# Shaping a minibinder against a YceI-like protein

The target is a lipid/polyisoprenoid-binding YceI-like domain-containing protein from Streptomycetaceae.

Target sequence: MPLAAGEYEIGPETGRLLVRTFRQGVAARVGHDLLIEAARWEGQVVVSADSATPPTVSVTVDLGALKVLEGTGGVKPLSNGDLRQIHQTMRKMLRTDRHPHAAFTSTAVEIHDDTATVEGDLTLAGRTHPQRLEIQQRDEATLAGTTSVVQSRWGIKPYSGFLGALKLRDAVDIEFTVSLPAR

Starting binder, a helical design of 71 residues: MSAAEEVDRKGRKLMQNPGFEDYLEKNPEIQRKLFKLLEDAFKKGKSDEELDEIIYRFLQEAYRKYKEENR

Predicted complex (target, then binder):
Amino acid sequence: MPLAAGEYEIGPETGRLLVRTFRQGVAARVGHDLLIEAARWEGQVVVSADSATPPTVSVTVDLGALKVLEGTGGVKPLSNGDLRQIHQTMRKMLRTDRHPHAAFTSTAVEIHDDTATVEGDLTLAGRTHPQRLEIQQRDEATLAGTTSVVQSRWGIKPYSGFLGALKLRDAVDIEFTVSLPAR
Amino acid sequence: MSAAEEVDRKGRKLMQNPGFEDYLEKNPEIQRKLFKLLEDAFKKGKSDEELDEIIYRFLQEAYRKYKEENR
Repeated sequence: MPLAAGEYEIGPETGRLLVRTFRQGVAARVGHDLLIEAARWEGQVVVSADSATPPTVSVTVDLGALKVLEGTGGVKPLSNGDLRQIHQTMRKMLRTDRHPHAAFTSTAVEIHDDTATVEGDLTLAGRTHPQRLEIQQRDEATLAGTTSVVQSRWGIKPYSGFLGALKLRDAVDIEFTVSLPAR
Repeated sequence: MSAAEEVDRKGRKLMQNPGFEDYLEKNPEIQRKLFKLLEDAFKKGKSDEELDEIIYRFLQEAYRKYKEENR
């Protein structure tokens, strides 16, 4: 995936950052699988003119601006009250009062035709661990990516309610797209 | 510790018995029964405390059957 050398600013104007959560447990049918969007985030991609120098990627996400877009399943549709409660729970579990941002900084980028892998350091809830992104070129200007974040690795205890009968999967799926303008 | 907190504690402890959670996950009929029970309770406007008690009683009965099947 060739990109012209330069510095590219990325964010919600030209991309999307989505989180998927999955219900588990004997009462899973009562709960919802959620699609969540990060409404505020910013990043930079730097592509070197020197082909021997790999690109760099950095991203910062405002965890207080996570918004549930939809929930599927459940015993009833999510009400506005349910959504407010979900948002408050997310902020508590992520400790956004003390750690308002997640940050990713690349350490290695490998490019193979229309795919790439990005290794980097993810800081989340006050802890930093390696994280790998899988990137696919969708068209001339659009990159799509995925990763799976195991919450407990960052000390985040996955949601558990109804006496433990309804839980969320420890690993949440991250999906993102970015559009990079022609240079 | 309130009565609601005690029910929550007892229910979670019950779920931690070896093999029980796996038994529940492998039994779609049990899952469907619990869903219908909770659906009905939501329609009747049951409180959070009432929902927890309903779930606890359900888990106790399911655990009794689990132990019988594994004697």

The site on the target includes a loop carrying V26 and A27, the adjoining helical residues R29 and V30, a loop at V75, and another running from S160 to K167. The binder's helices 1 and 4 meet target L163, helix 2 reaches V26 and K167, and helix 3 runs past V26, V30 and V75.

All structures and binding effects here are computational predictions, with no experimental measurement behind them. Each trial makes mutations in the current lead, the best binder design so far, and is compared with it.

## Around L163 and V75

Trial 1. Is the E39K+D52N variant a stronger binder?

Prediction: No, it binds about as well. Binder position 39 rests on target V75 as either glutamate or lysine, and N52 touches target L163 as D52 does. Binder D8 also settles against L163. Neither original acid forms a salt bridge with the target, which may be why changing their charges is tolerated. The starting design remains the current lead.

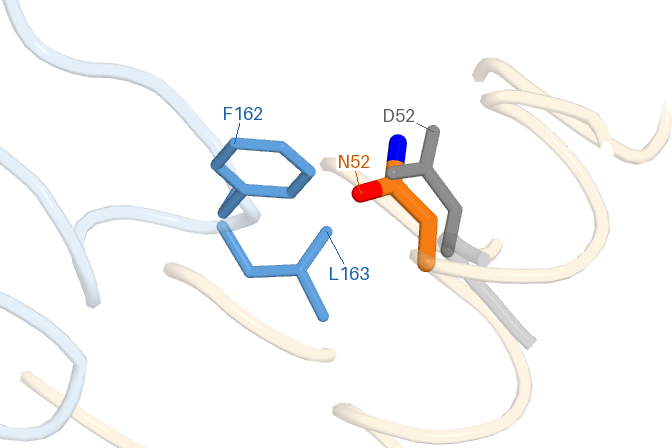
D52N beside target F162 and L163, with the old side chain gray, the new one orange and the target's residues blue. Dashes in these pictures mark polar contacts in a single prediction; the description keeps to bonds found in a majority of the models.

Trial 2. Could R12N+E39M boost binding to the target?

Prediction: No, it likely reduces binding sharply. In the current lead, R12 hydrogen-bonds to target S160, including its backbone, and lies against L163, while binder E39 touches V75. The variant has no reliable bound arrangement. Asparagine may be too short to do both of arginine's jobs, though E39M could contribute. Both mutations are dropped.

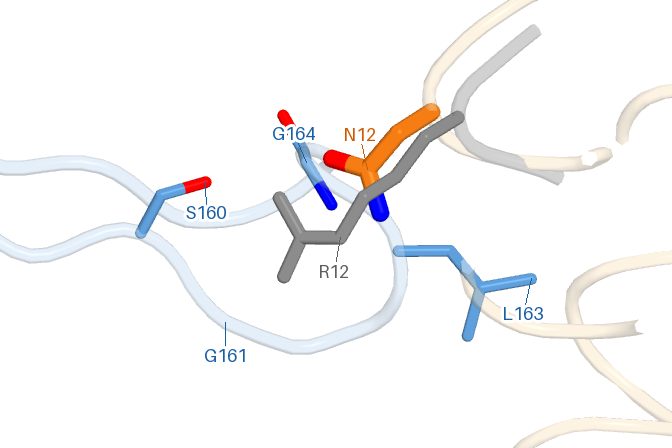
R12N with target S160, G161, L163 and G164.

Trial 3. In the computational model, does D8G+G11Y tighten or loosen the complex?

Prediction: It loosens the complex greatly. Binder D8 and G11, in helix 1, only graze target L163, and the variant cannot be placed with confidence. Glycine at 8 could weaken the helix, and tyrosine may not fit where G11 has no side chain. The current lead stays.

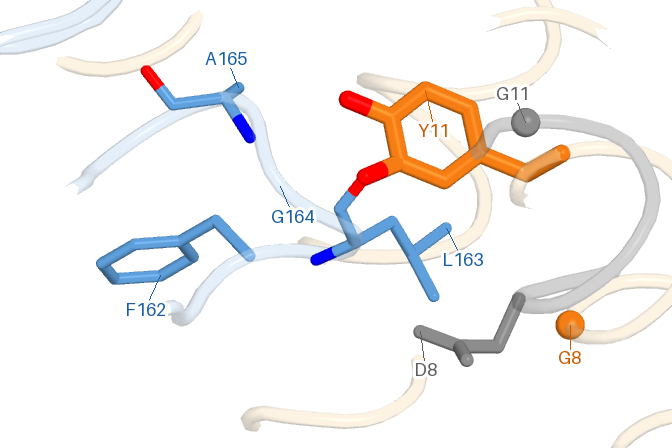
G11Y and D8G near target F162, L163, G164 and A165.

## The valine contacts and helix 1

Trial 4. Is D8P+L24W a gain-of-affinity change?

Prediction: No, modelled affinity falls steeply, and no convincing complex emerges. Proline lacks the backbone NH that a helix uses for hydrogen bonding, so it may distort helix 1. In helix 2, tryptophan could be too bulky where binder L24 meets target V26. Either might suffice, and neither is kept.

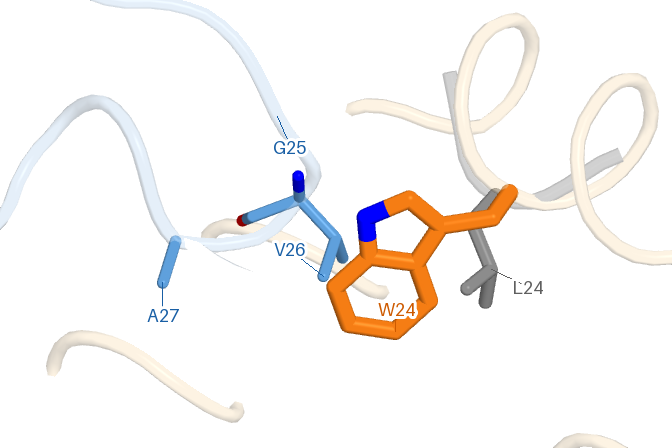
L24W, laid onto the earlier design's pose, beside target G25, V26 and A27.

Trial 5. Does Q31D+F42N do anything to binding at all?

Prediction: Yes, it weakens it. Binder D31 trades Q31's contact with target V26 for a salt bridge to R29. Binder N42 touches V75 and K76, whereas F42 covers V30 and V75. Binder D8 gains L163, but helix 3 loses more packing: L34 from V26, F35 from V30 and E39 from V75. The salt bridge apparently cannot repay the lost nonpolar contact, and the pair is discarded.

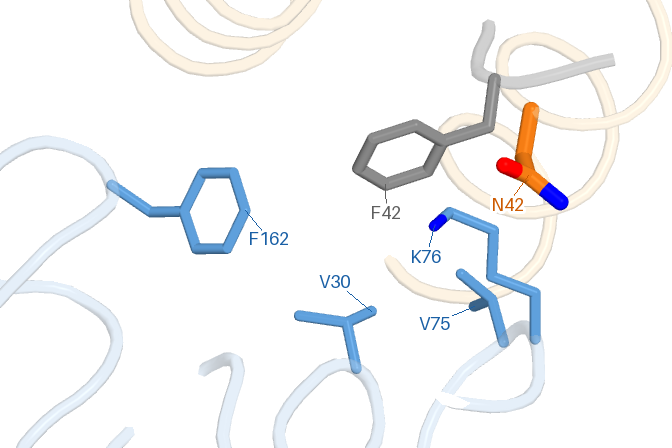
F42N among target V30, V75, K76 and F162.

Trial 6. Does R12D+Y56F raise, lower or preserve binding?

Prediction: It lowers it by a wide margin, leaving no dependable binding geometry. Binder R12 and Y56 both lean on target L163. Y56F removes only a hydroxyl, while R12D puts a short acid in place of the long hydrogen-bond donor that reaches S160. R12D is the likelier cause, although it is not tested alone. The current lead is unchanged.

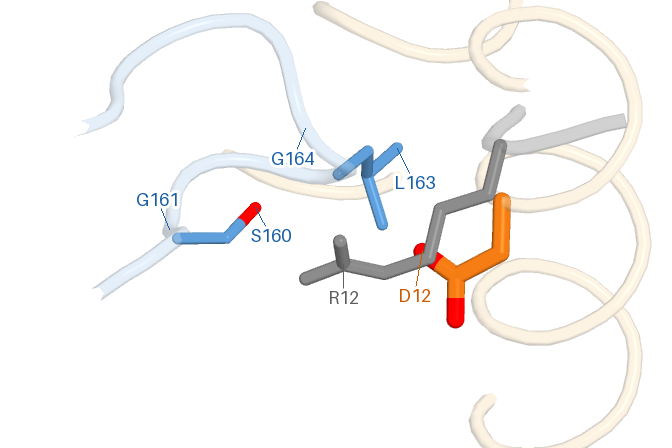
R12D with target S160, G161, L163 and G164.

Trial 7. Is the D8V+G11L variant a stronger binder?

Prediction: No, it is a far weaker one, with an uncertain position on the target. Nonpolar side chains might seem suited to target L163, which binder D8 and G11 only brush. However, valine is a poor helix former, and leucine, like tyrosine earlier, may need room that position 11 lacks. Neither mutation goes forward.

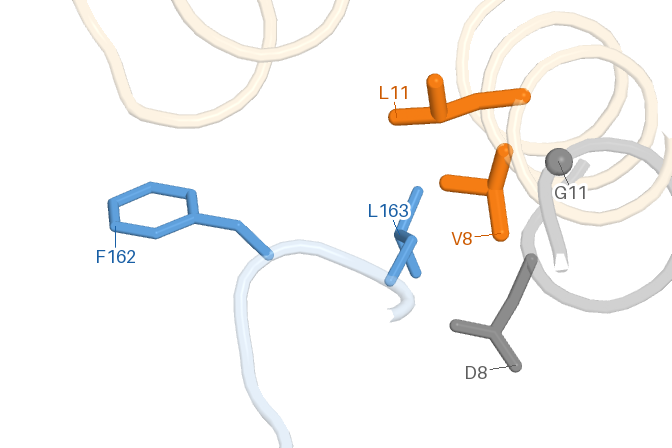
G11L and D8V near target F162 and L163.

Trial 8. Could I30S+L34M boost binding to the target?

Prediction: No, binding likely stays level. Binder position 30 hardly meets target V26 as either isoleucine or serine. Binder M34 covers V26 and A27 just as L34 does, and binder L59 picks up L163. Methionine, flexible and close to leucine in size, seems an adequate stand-in. The current lead is retained.

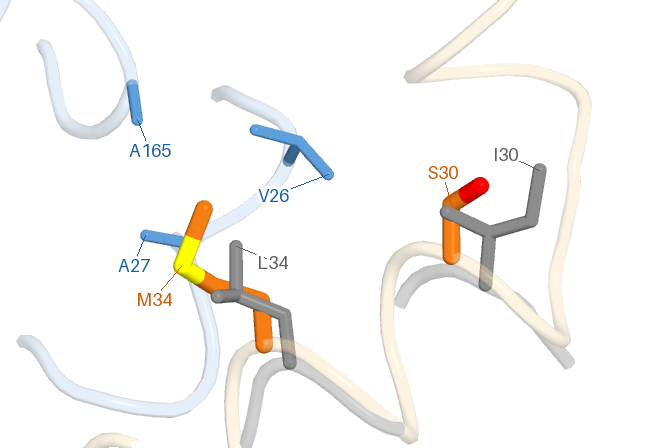
L34M and I30S beside target V26, A27 and A165.

## The S160 loop

Trial 9. In the computational model, does R12L+L38V tighten or loosen the complex?

Prediction: It loosens it substantially. Binder L12 keeps the contact with target L163 but cannot make arginine's hydrogen bonds to S160. The shorter binder V38 still reaches target V30. Elsewhere in the binder, D8 and L59 gain L163 and L34 loses V26. Packing on L163 seems a poor substitute for the hydrogen bonds, though L38V may share the cost. Both are dropped.

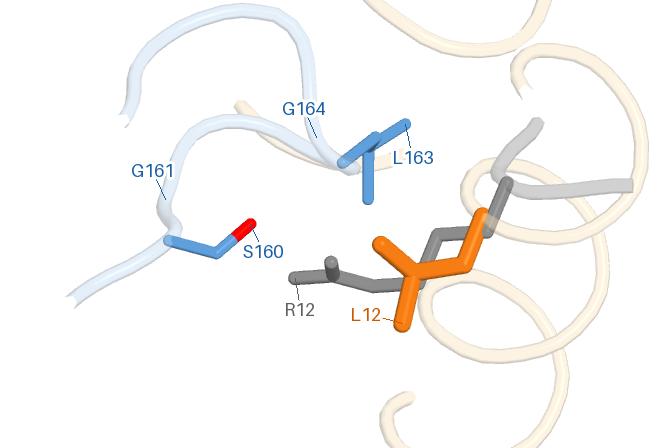
R12L with target S160, G161, L163 and G164.

Trial 10. Is R12Q+E21M a gain-of-affinity change?

Prediction: No, it reduces affinity heavily, and the model finds no trustworthy complex. Two polar links are at stake: binder R12 with target S160, and the salt bridge from binder E21 to target K167. Glutamine can donate hydrogen bonds but has less reach than arginine, and methionine has no charge to pair with lysine. Their effects cannot be separated, and the current lead stays.

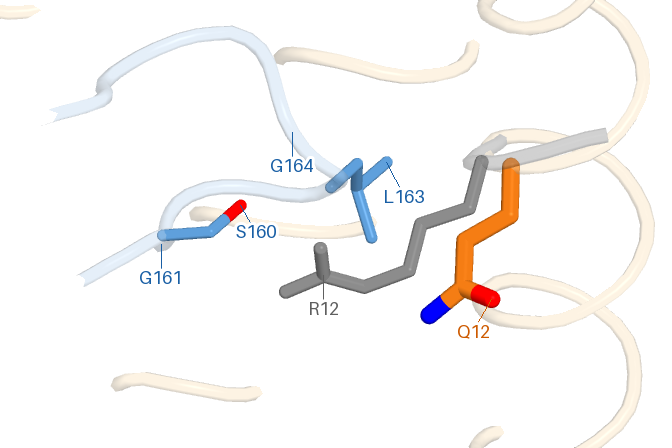
R12Q with target S160, G161, L163 and G164.

Trial 11. Does R12F+D52I do anything to binding at all?

Prediction: Yes, it weakens it severely. Binder R12 and D52 both touch target L163, and both become hydrophobic, yet the variant finds no settled placement. Phenylalanine's ring cannot replace the hydrogen bonds to S160, again suggesting that this spot needs more than nonpolar surface. Neither mutation is kept.

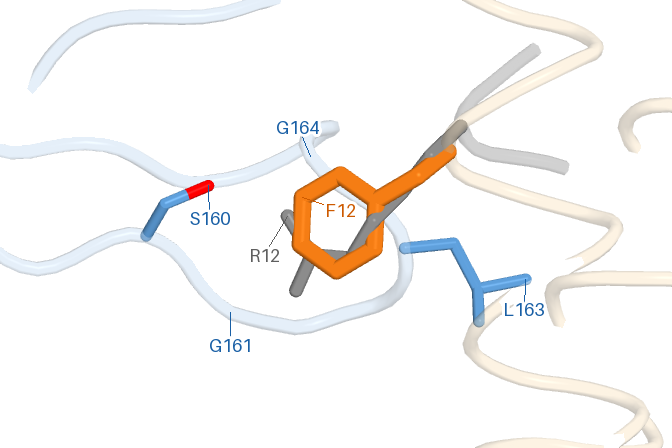
R12F with target S160, G161, L163 and G164.

## Across V26, V30 and F162

Trial 12. Does L24A+E68K raise, lower or preserve binding?

Prediction: It raises it. Binder A24 still touches target V26, as L24 does. Binder E25 now packs against G25 and forms a salt bridge with K167, and binder M15 reaches G164, while Y56 leaves L163. The smaller alanine may let helix 2 sit closer. Position 68 has no steady target contact before or after, but an indirect effect of its charge reversal remains possible. This variant becomes the current lead.

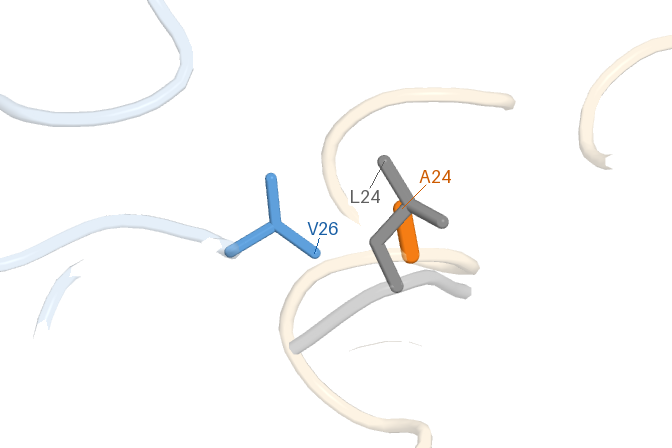
L24A beside target V26.

Trial 13. Is the F42I+I55T variant a stronger binder?

Prediction: Yes, stronger. In the current lead, F42 spans target V30, V75 and F162, whereas I42 touches only V75. Binder T55 keeps I55's contacts with F162 and L163. Binder L38 and L51 now reach F162, and binder K43 meets V75 as F35 leaves it. The two smaller side chains may let their neighbors close around F162, and isoleucine stays nonpolar, unlike the earlier asparagine. Both mutations join L24A+E68K in the current lead.

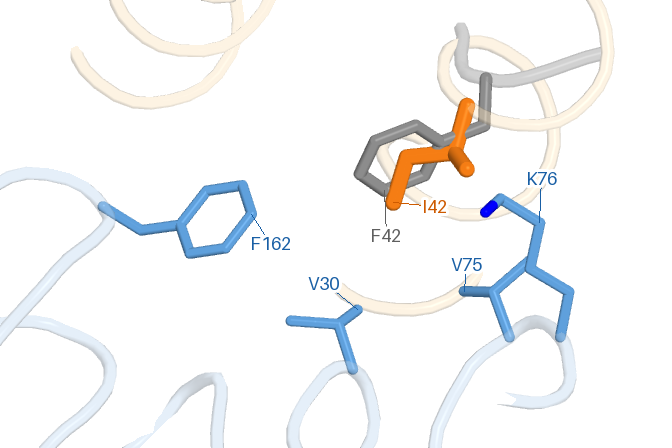
F42I among target V30, V75, K76 and F162.

## Helix 3 along V26 to V30

Trial 14. Could Q31M+L34R boost binding to the target?

Prediction: No, it likely reduces binding drastically, and no credible bound arrangement appears. Binder Q31 lies against target V26, and binder L34 against V26 and A27. Arginine would bring a charge into this nonpolar contact, a plausible problem, though Q31M may also matter. The current lead stays.

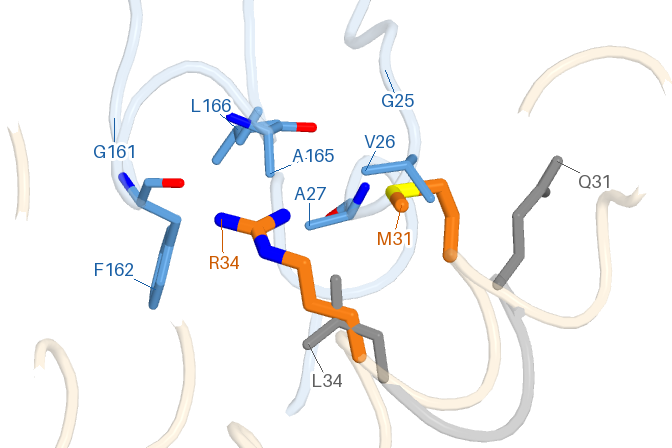
L34R and Q31M, laid onto the earlier design's pose, near target G25, V26, A27, G161, F162, A165 and L166.

Trial 15. In the computational model, does R12L+L34F tighten or loosen the complex?

Prediction: It loosens it greatly. Binder F34 adds target A165 to L34's contacts with V26 and A27, but binder M15 loses V26. Binder L12 again keeps L163 and gives up hydrogen bonding to S160. That loss recurs from trial 9, which points toward R12L without clearing the larger ring at 34. Both are discarded.

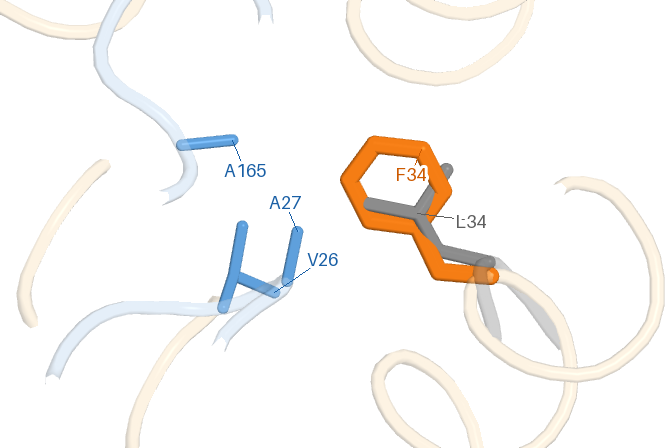
L34F beside target V26, A27 and A165.

Trial 16. Is A24E+F35E a gain-of-affinity change?

Prediction: No, affinity drops steeply, and the complex cannot be modelled with confidence. Binder A24 sits on target V26, and binder F35 on R29 and V30. Two glutamates against these valines would probably shed water at a cost, even with R29 nearby. The current lead is unchanged.

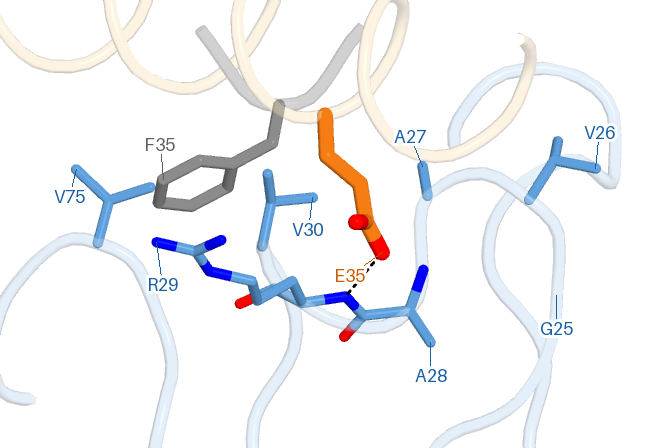
F35E near target G25 through V30 and V75.

Trial 17. Does M15I+F35E do anything to binding at all?

Prediction: Yes, it weakens it a great deal. Binder E35 keeps F35's contacts with target R29 and V30, adds A27, and hydrogen-bonds to the backbone of A28 and R29. Binder I15 retains only G164, where M15 also reaches V26 and A165. The new hydrogen bonds apparently cannot offset burying a charge, losing the ring and shortening residue 15, though the shares are unknown. Neither mutation is kept.

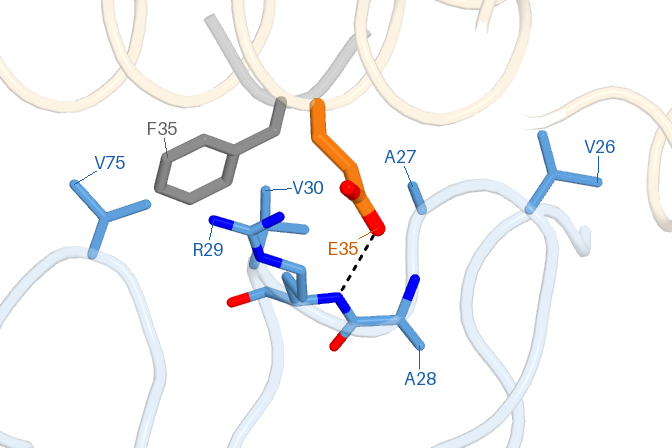
F35E near target V26 through V30 and V75.

## What the target wants

The best design overall comes from trial 13 and carries L24A+F42I+I55T+E68K. It is predicted to bind better than the start, with a confidently modelled interface.

Final sequence: MSAAEEVDRKGRKLMQNPGFEDYAEKNPEIQRKLFKLLEDAIKKGKSDEELDEITYRFLQEAYRKYKKENR

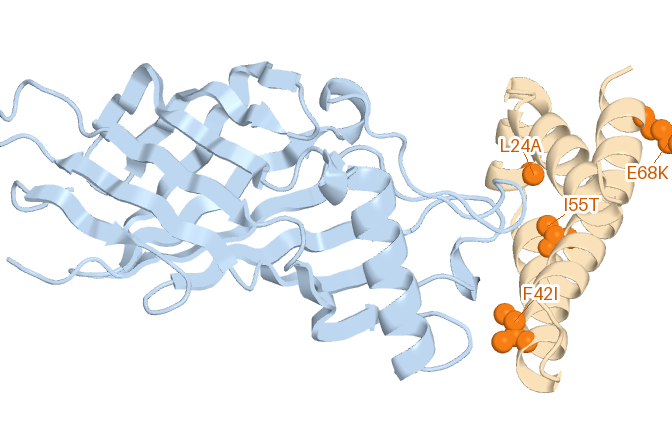
The whole final complex, with the target pale blue, the binder pale orange and the side chains that differ from the start as orange spheres.

The predictions favor a mostly nonpolar interface with a few polar anchors. Binder R12 offers a long donor for target S160 while packing on L163, and every variant that replaces it fares far worse. Binder E21 and E25 supply acids for target K167.

Around target V26, A27 and V30, the models favor methionine at binder position 15, a small alanine at 24, leucine or methionine at 34, phenylalanine at 35 and leucine at 38. Near target V75 and F162, they favor the compact pair I42 and T55, with binder L38 and L51 packing on F162. Binder positions 30, 39 and 52 appear more forgiving.

The predictions argue against bulk at binder positions 11 and 24, helix-disrupting residues at 8, and new charges at 24, 31, 34 or 35. Because every trial pairs two mutations, these preferences remain inferences. They suggest that an added salt bridge or hydrogen bond is a poor trade when it costs the surrounding packing.